A binder for this site on glutathione peroxidase must reconcile several kinds of chemistry. Exposed loop backbone offers hydrogen bonds, aromatic rings offer nonpolar surface, and charges of both signs lie nearby.

Target: MSMSCLFFAASLLAGLSSSAGEVDLDKPIYQFTMNTIEEQSLPLLTYKGKVLMVVNVASYCGLTPQYESLQAIHEKFKDRGLIVLGFPANQFNNQEPGSNEEIKEFCTQKYGVSFPMFSKIVVKGEGIHPLYQWLIGKTDRKDIEWNFAKFIVSRDGTKAWRFPSRTKPDAHEVLKVIEQQLG

Starting minibinder, 66 residues: MKKRVKARVELFEENGGQGLVVYDRDGKKILQSDFEPDEDLTPETLRHVRYIQEFFDELNEEEDAQ

Co-folded model of the target and the binder:
Amino acid sequence: MSMSCLFFAASLLAGLSSSAGEVDLDKPIYQFTMNTIEEQSLPLLTYKGKVLMVVNVASYCGLTPQYESLQAIHEKFKDRGLIVLGFPANQFNNQEPGSNEEIKEFCTQKYGVSFPMFSKIVVKGEGIHPLYQWLIGKTDRKDIEWNFAKFIVSRDGTKAWRFPSRTKPDAHEVLKVIEQQLG
Amino acid sequence: MKKRVKARVELFEENGGQGLVVYDRDGKKILQSDFEPDEDLTPETLRHVRYIQEFFDELNEEEDAQ
């Protein structure tokens, strides 16, 4: 009985949309530069000192009404140093198929979103953005399960807390971590 | 290549699931979104379906006006 096990891990090097940086779990989230939904380069260092709520979003999901709670949290806490960051992603049932312009139009016109929105990225599977590798690596190392998974990141950008898609942004456990991190 | 489409949105229920589906003008499904399977349709969900329909209607009107 002859067995030959040759594993060639041929990684397709997909162009990452903002991938100038490598993932280093020992560095803060500020190692990343992202593209805004207007397709402008933005270093996350711009947000140093803020508590971040990072959410992967979609326009055509049953959970898309969470935009209302996300916007409410943005308004409630922005003067205390919280900022919500929305990252459109299309890995969950094709529920974010639109262009960055269409996504921006939808969330602003229908949900009144005024927190920062970013260019669409990959958050699961082949071509996952280094930002999401970092977020997962700082928490539980599990793949993003669905649209509207939420992360809270400390003001120094070094620690993260993860909440499932079905946990509303204003759930008690989420607000508790927001309040703790705001101080 | 952008497709010029009047989309319509339908609610569906099957096997304890709920959601929406969007069809192009030719009746081809172009996306499907499932809602929480054990949740009744709420005013929030119905409002979201309306927002999606309005958005597609607006996009279609822009395309037709060109």

All structures and binding effects here are model predictions, and experiments might show otherwise. Each variant is made from, and compared with, the incumbent, the best design so far. Among the residues discussed, those numbered 59 or higher are the target's, and the rest are the binder's.

## Loop position 35

The predicted grip of the F35N variant on the target neither tightens nor loosens. The binder's Phe35 rests against target Gly62, whereas asparagine only grazes Gly62 and Arg166. Binder Ser33 loses its hydrogen bonds to Tyr60 and Gln95, while Asp34 gains one to Asn93, perhaps in compensation. The starting design remains the incumbent.

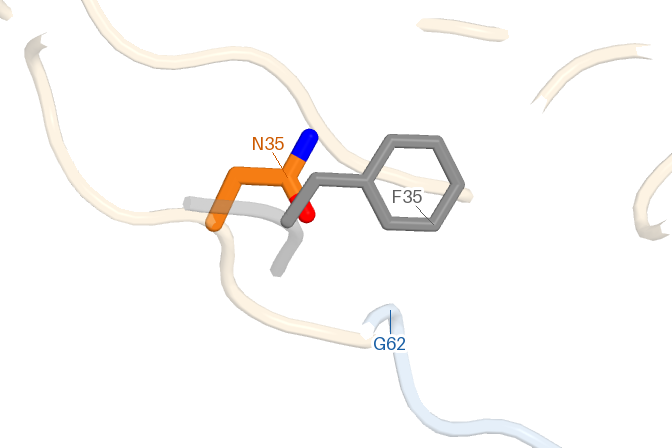
F35N beside target Gly62, with the old side chain gray, the new one orange and the target blue. The close-ups each come from a single predicted structure, whose polar contacts are dashed; the text counts only contacts that most of the models share.

## Helix position 48

The model suggests that H48M leaves affinity far lower than before. The binder's His48 nestles among Thr64, Pro65, Phe106 and Tyr111, hydrogen-bonding to Tyr111 and the backbone of Ser59 and Cys61. The variant cannot be placed reliably, but methionine's inability to reproduce that polar network is a likely cause.

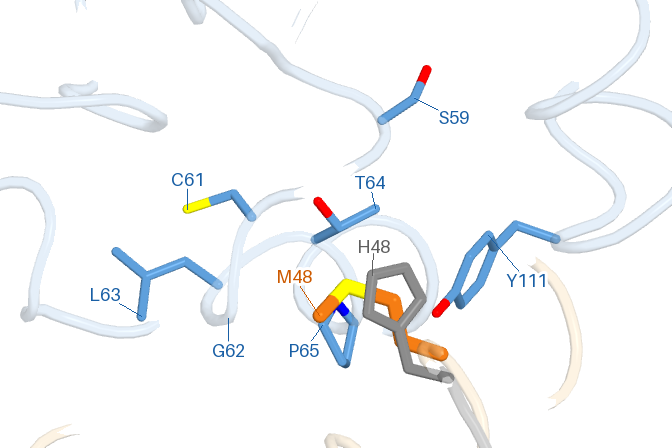
H48M laid onto the earlier pose, with target Ser59, Cys61, Thr64, Pro65 and Tyr111.

## Positions 33, 36 and 51

Variant S33D+E36G+Y51I is predicted to be affinity-lowering. It replaces the strand serine bonded to target Tyr60 and Gln95, removes a loop salt bridge to Arg166, and takes a helix ring away from Phe106, Lys110 and Tyr111. Its pose is uncertain, and no single substitution can be blamed.

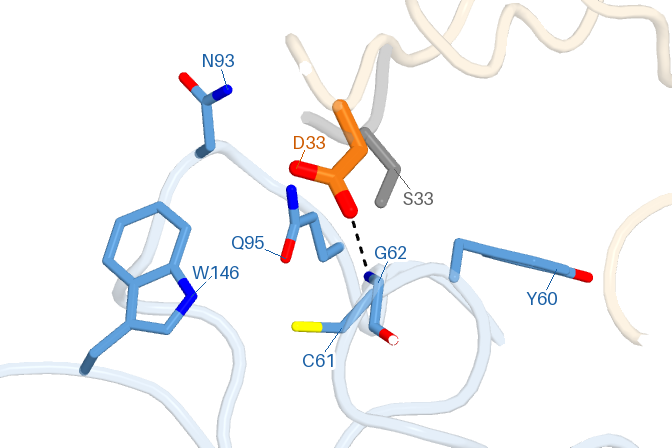
S33D with target Tyr60, Cys61, Gly62, Asn93, Gln95 and Trp146.

## Phenylalanine at 52

Once I52F is in the sequence, affinity is expected to be much lower. Ile52 on the binder's helix fits against target Tyr60 and Phe106. No dependable arrangement emerges for phenylalanine, whose larger ring may not fit there.

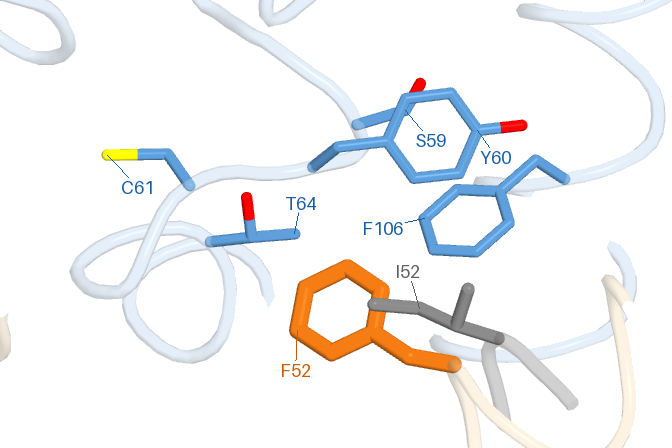
I52F with target Ser59, Tyr60, Cys61, Thr64 and Phe106.

## Positions 33, 34 and 51

S33F+D34T+Y51W leaves the binder's modelled hold far looser than the incumbent's. Phenylalanine removes the hydrogen-bonding hydroxyl of Ser33, threonine replaces a strand aspartate that only brushes Gln95, and tryptophan enlarges the ring facing Phe106, Lys110 and Tyr111. Crowding is plausible, although there is no trustworthy structure to confirm it.

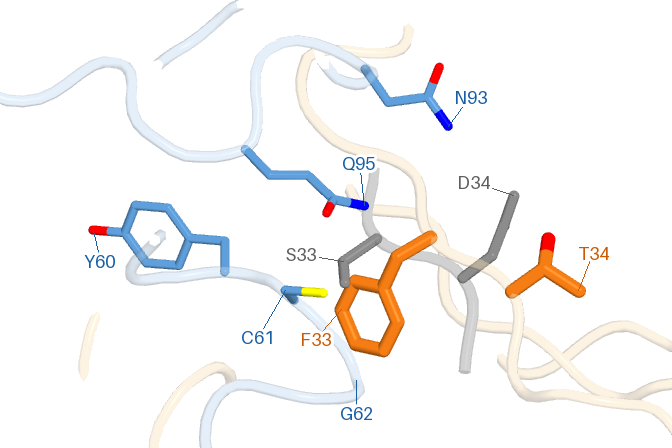
S33F+D34T with target Tyr60, Cys61, Gly62, Asn93 and Gln95.

## Methionine at 52

If I52M is introduced, binding is predicted to weaken, and the bound geometry becomes uncertain. Methionine, like phenylalanine, is hydrophobic, so the space beside target Tyr60 and Phe106 seems to select for isoleucine's compact, branched shape.

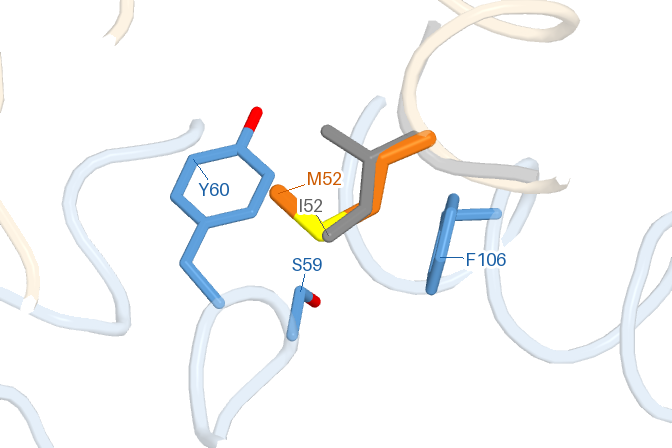
I52M with target Ser59, Tyr60 and Phe106.

## Positions 33 and 44

The computed grip of the S33Y+E44M variant loosens sharply. Methionine replaces a helix glutamate that touches target Pro65 and lies near the like-charged Glu68, while tyrosine puts a large ring where serine bonded to Tyr60 and Gln95. The bulk may outweigh any electrostatic relief, but the pose is unresolved and the effects cannot be separated.

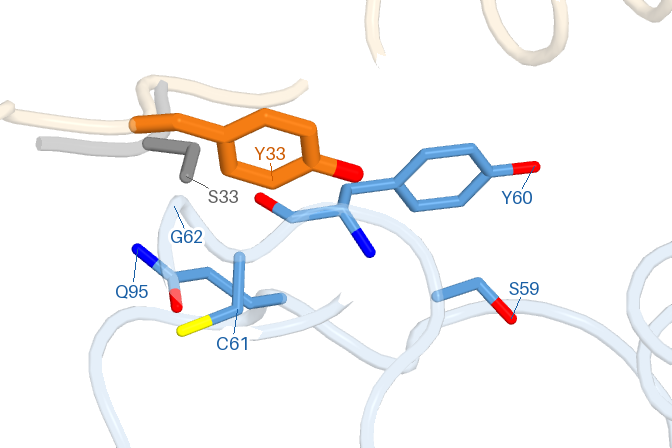
S33Y laid onto the earlier pose, with target Ser59, Tyr60, Cys61, Gly62 and Gln95.

## Strand position 20

The model suggests that L20F leaves affinity far higher than before. The binder's Leu20 has no steady contact, whereas phenylalanine reaches target Tyr60 and Cys61, probably filling space that leucine leaves open. On the next strand, Ile30 gains a backbone hydrogen bond to Asn94 and Leu31 meets Asn94 and Gln95, although Ser33 gives up its bonds to Tyr60 and Gln95. This variant becomes the incumbent.

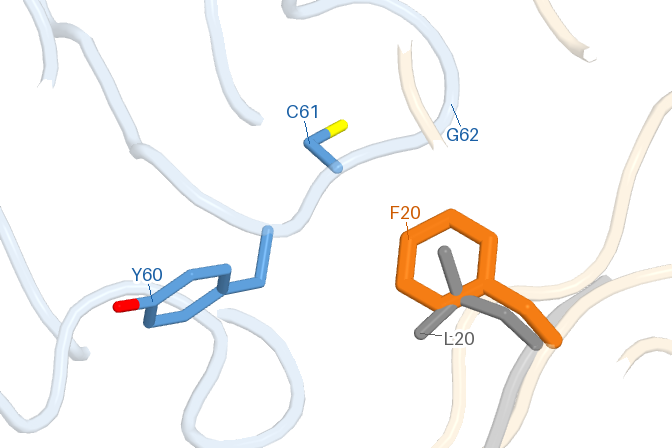
L20F with target Tyr60, Cys61 and Gly62.

## Helix position 51

Variant Y51D is computed to be strongly affinity-lowering. The binder's Tyr51 lies against Phe106, Lys110 and Tyr111, and the aspartate variant has no reliable placement. A short carboxylate presumably cannot replace that broad ring, even with a lysine nearby.

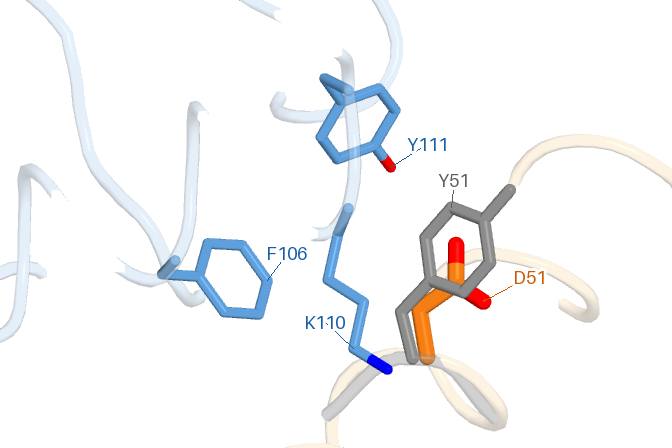
Y51D with target Phe106, Lys110 and Tyr111.

## Helix position 58

With E58P in the sequence, predicted affinity is much lower. The salt bridge to target Lys110 disappears, and proline makes no steady contact. Binder Phe55 also leaves Glu102, although Val22 meets Tyr60 and Glu44 no longer lies close to Glu68. Proline lacks the amide hydrogen that helices use, so distortion may add to the cost.

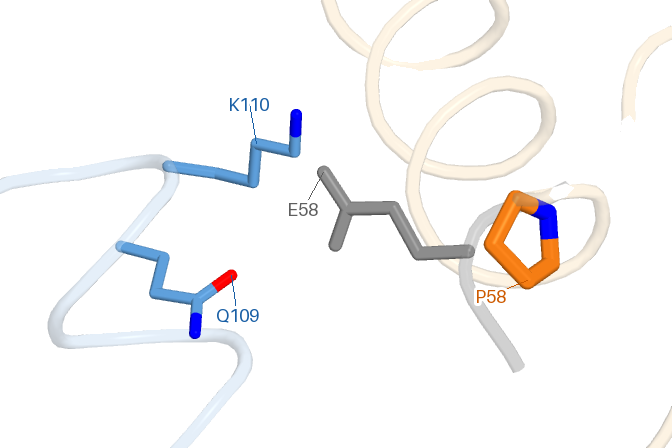
E58P with target Gln109 and Lys110.

## Positions 17 and 40

G17V+D40A leaves the binder's predicted hold far tighter. Neither position touches the target steadily before or after, so contacts do not explain the result. Valine generally suits a strand better than glycine and might steady the fold, but its effect cannot be separated from that of the loop alanine. Both are carried forward.

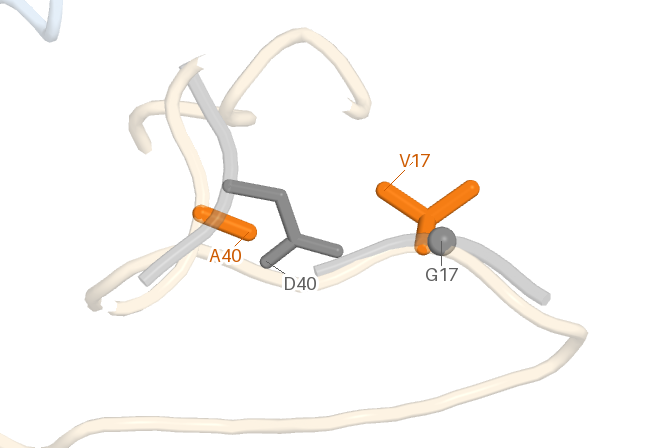
G17V+D40A, with no target residue close enough to draw.

## Positions 33, 36 and 56

If S33N+E36H+F56L is introduced, binding is expected to improve. In the incumbent, Ser33 bonds to the backbone of target Gly62. Asparagine keeps that bond, adds one to Gln95 and touches Cys61. His36 stays against Arg166, exchanging a salt bridge for a hydrogen bond. Leu56 on the helix largely gives up phenylalanine's contact with Tyr60, which binder Val22 now meets. All three enter the incumbent, with their individual contributions unknown.

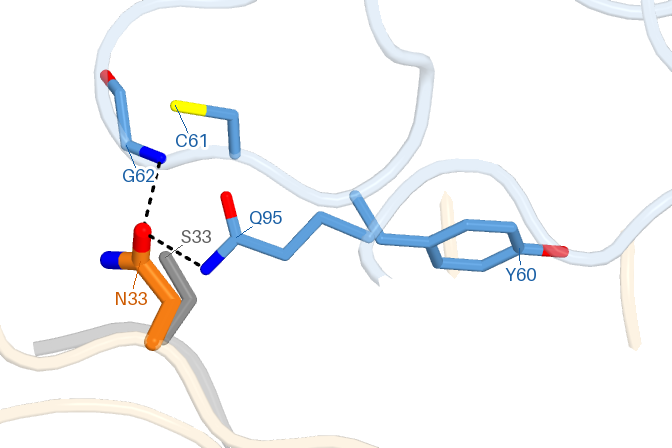
S33N with target Tyr60, Cys61, Gly62 and Gln95.

## Positions 22 and 48

The modelled grip of the V22M+H48L variant loosens greatly, and no clear pose remains. Methionine lengthens a strand residue that touches target Tyr60, while leucine cannot make histidine's bonds to Ser59, Cys61 and Tyr111. The H48M result points to the lost histidine, though V22M may contribute.

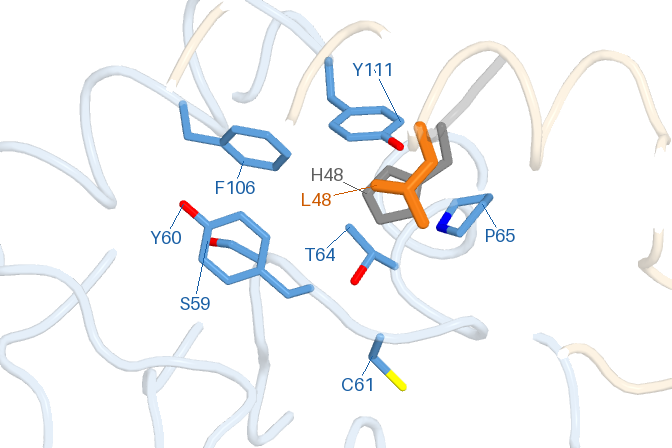
H48L with target Ser59, Cys61, Thr64, Pro65, Phe106 and Tyr111.

## Methionine at 35

The model suggests that F35M leaves affinity lower than before. The loop's contact with target Gly62 vanishes, binder Phe20 leaves Cys61, Gln32 loses its backbone bond to Gln95, and Asn33 switches its bond from the backbone of Gly62 to that of Tyr60. Since F35N is neutral in the starting design, the ring's value may depend on its replacement and its neighbours.

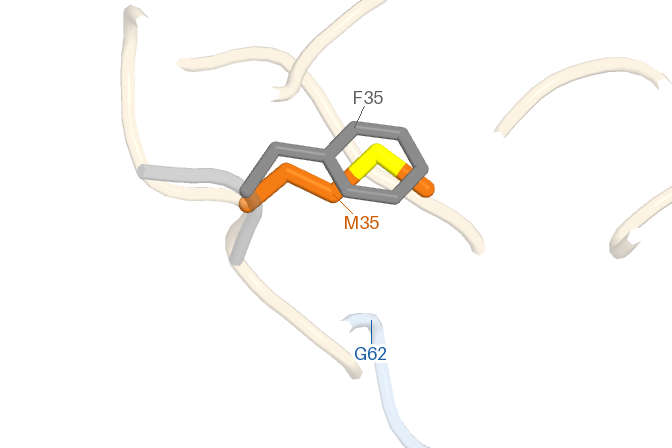
F35M beside target Gly62.

## Positions 32, 44 and 56

Variant Q32Y+E44I+L56Y is predicted to be strongly affinity-lowering. Ile44 keeps contact with target Pro65 without a like charge near Glu68, and Tyr56 both touches and hydrogen-bonds to Tyr60. However, strand position 32 loses its backbone bond to Gln95, and binder Phe20, Val22 and Leu31 part from Cys61, Tyr60 and Asn94, respectively. Disturbed strands apparently outweigh the local gains.

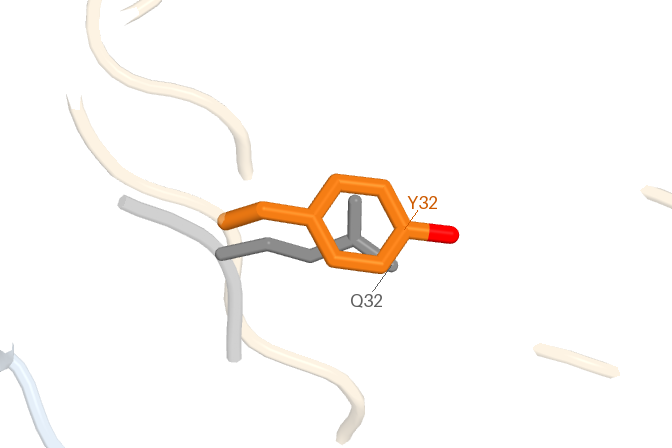
Q32Y, with no target residue close enough to draw.

## Positions 33, 39 and 47

Once N33D+E39A+R47E is in the sequence, computed affinity is far lower. Asp33 retains asparagine's contacts, but Ala39 forfeits a loop salt bridge to target Arg166, and His36 loses its hydrogen bond there. Charge reversal at helix position 47 trades a bridge to Glu68 for one to Lys110, while binder Glu58 comes near Glu105. Poorer charge matching overall is a reasonable inference.

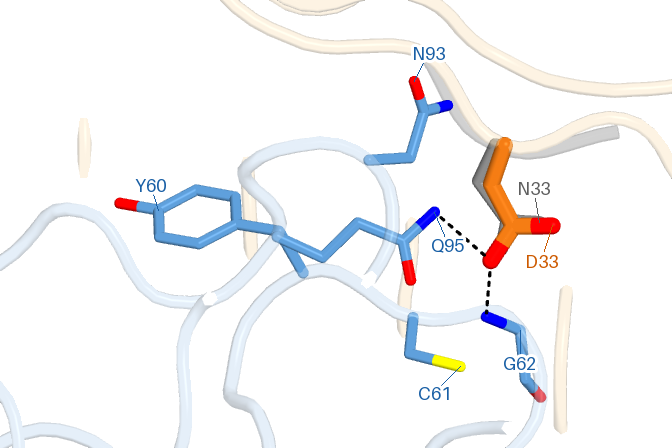
N33D with target Tyr60, Cys61, Gly62, Asn93 and Gln95.

## Strand position 31

L31M leaves the binder's predicted hold looser than the incumbent's. Both side chains touch target Tyr60 and Asn94, but methionine exchanges Pro97 for Gln95. Losing a nonpolar partner, or having to order a more flexible chain, may account for the difference.

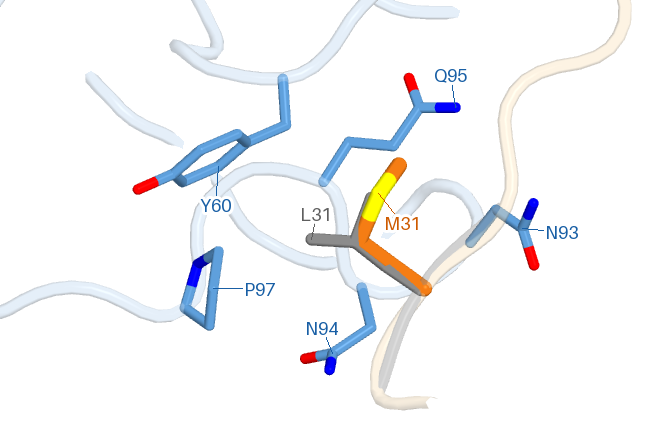
L31M with target Tyr60, Asn93, Asn94, Gln95 and Pro97.

## The design and its site

The best design carries G17V+L20F+S33N+E36H+D40A+F56L. It has a confidently modelled interface and is predicted to bind far better than the start.

Final sequence: MKKRVKARVELFEENGVQGFVVYDRDGKKILQNDFHPDEALTPETLRHVRYIQEFLDELNEEEDAQ

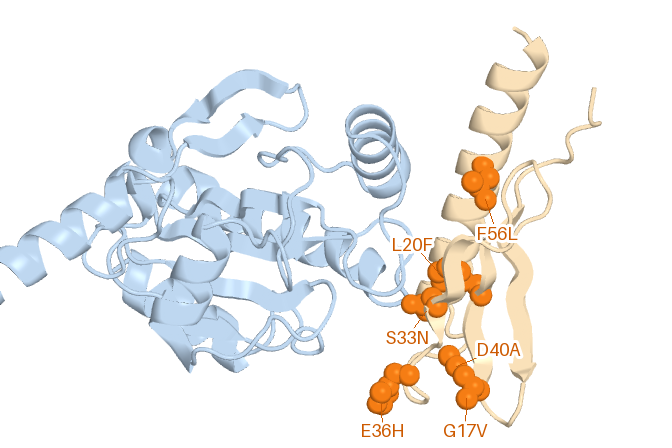
The final complex, with the target pale blue, the binder pale orange and side chains that differ from the start as orange spheres.

The predictions favor closely fitted nonpolar groups around target Tyr60: an aromatic ring at binder position 20 and branched side chains at 22, 31 and 52. On the binder's helix, they favor histidine at 48 to bond with exposed target backbone and Tyr111, and tyrosine at 51, which joins Phe55 against Phe106. The strand backbone at 30 and 32 pairs with Asn94 and Gln95, followed by a small, neutral polar residue at 33 and phenylalanine at 35. Around this core, binder Glu39, Arg47 and the Glu54 and Glu58 pair complement Arg166, Glu68 and Lys110, respectively. Val17 and Ala40 are favored together despite making no steady contact.

The same predictions argue against nonpolar replacements at 48, aspartate at 51, phenylalanine at 52, proline at 58, and methionine at 31, 35 or 52. Large rings at 32 or 33 and charge reversal at 47 also look unfavorable, though that evidence comes only from combined substitutions.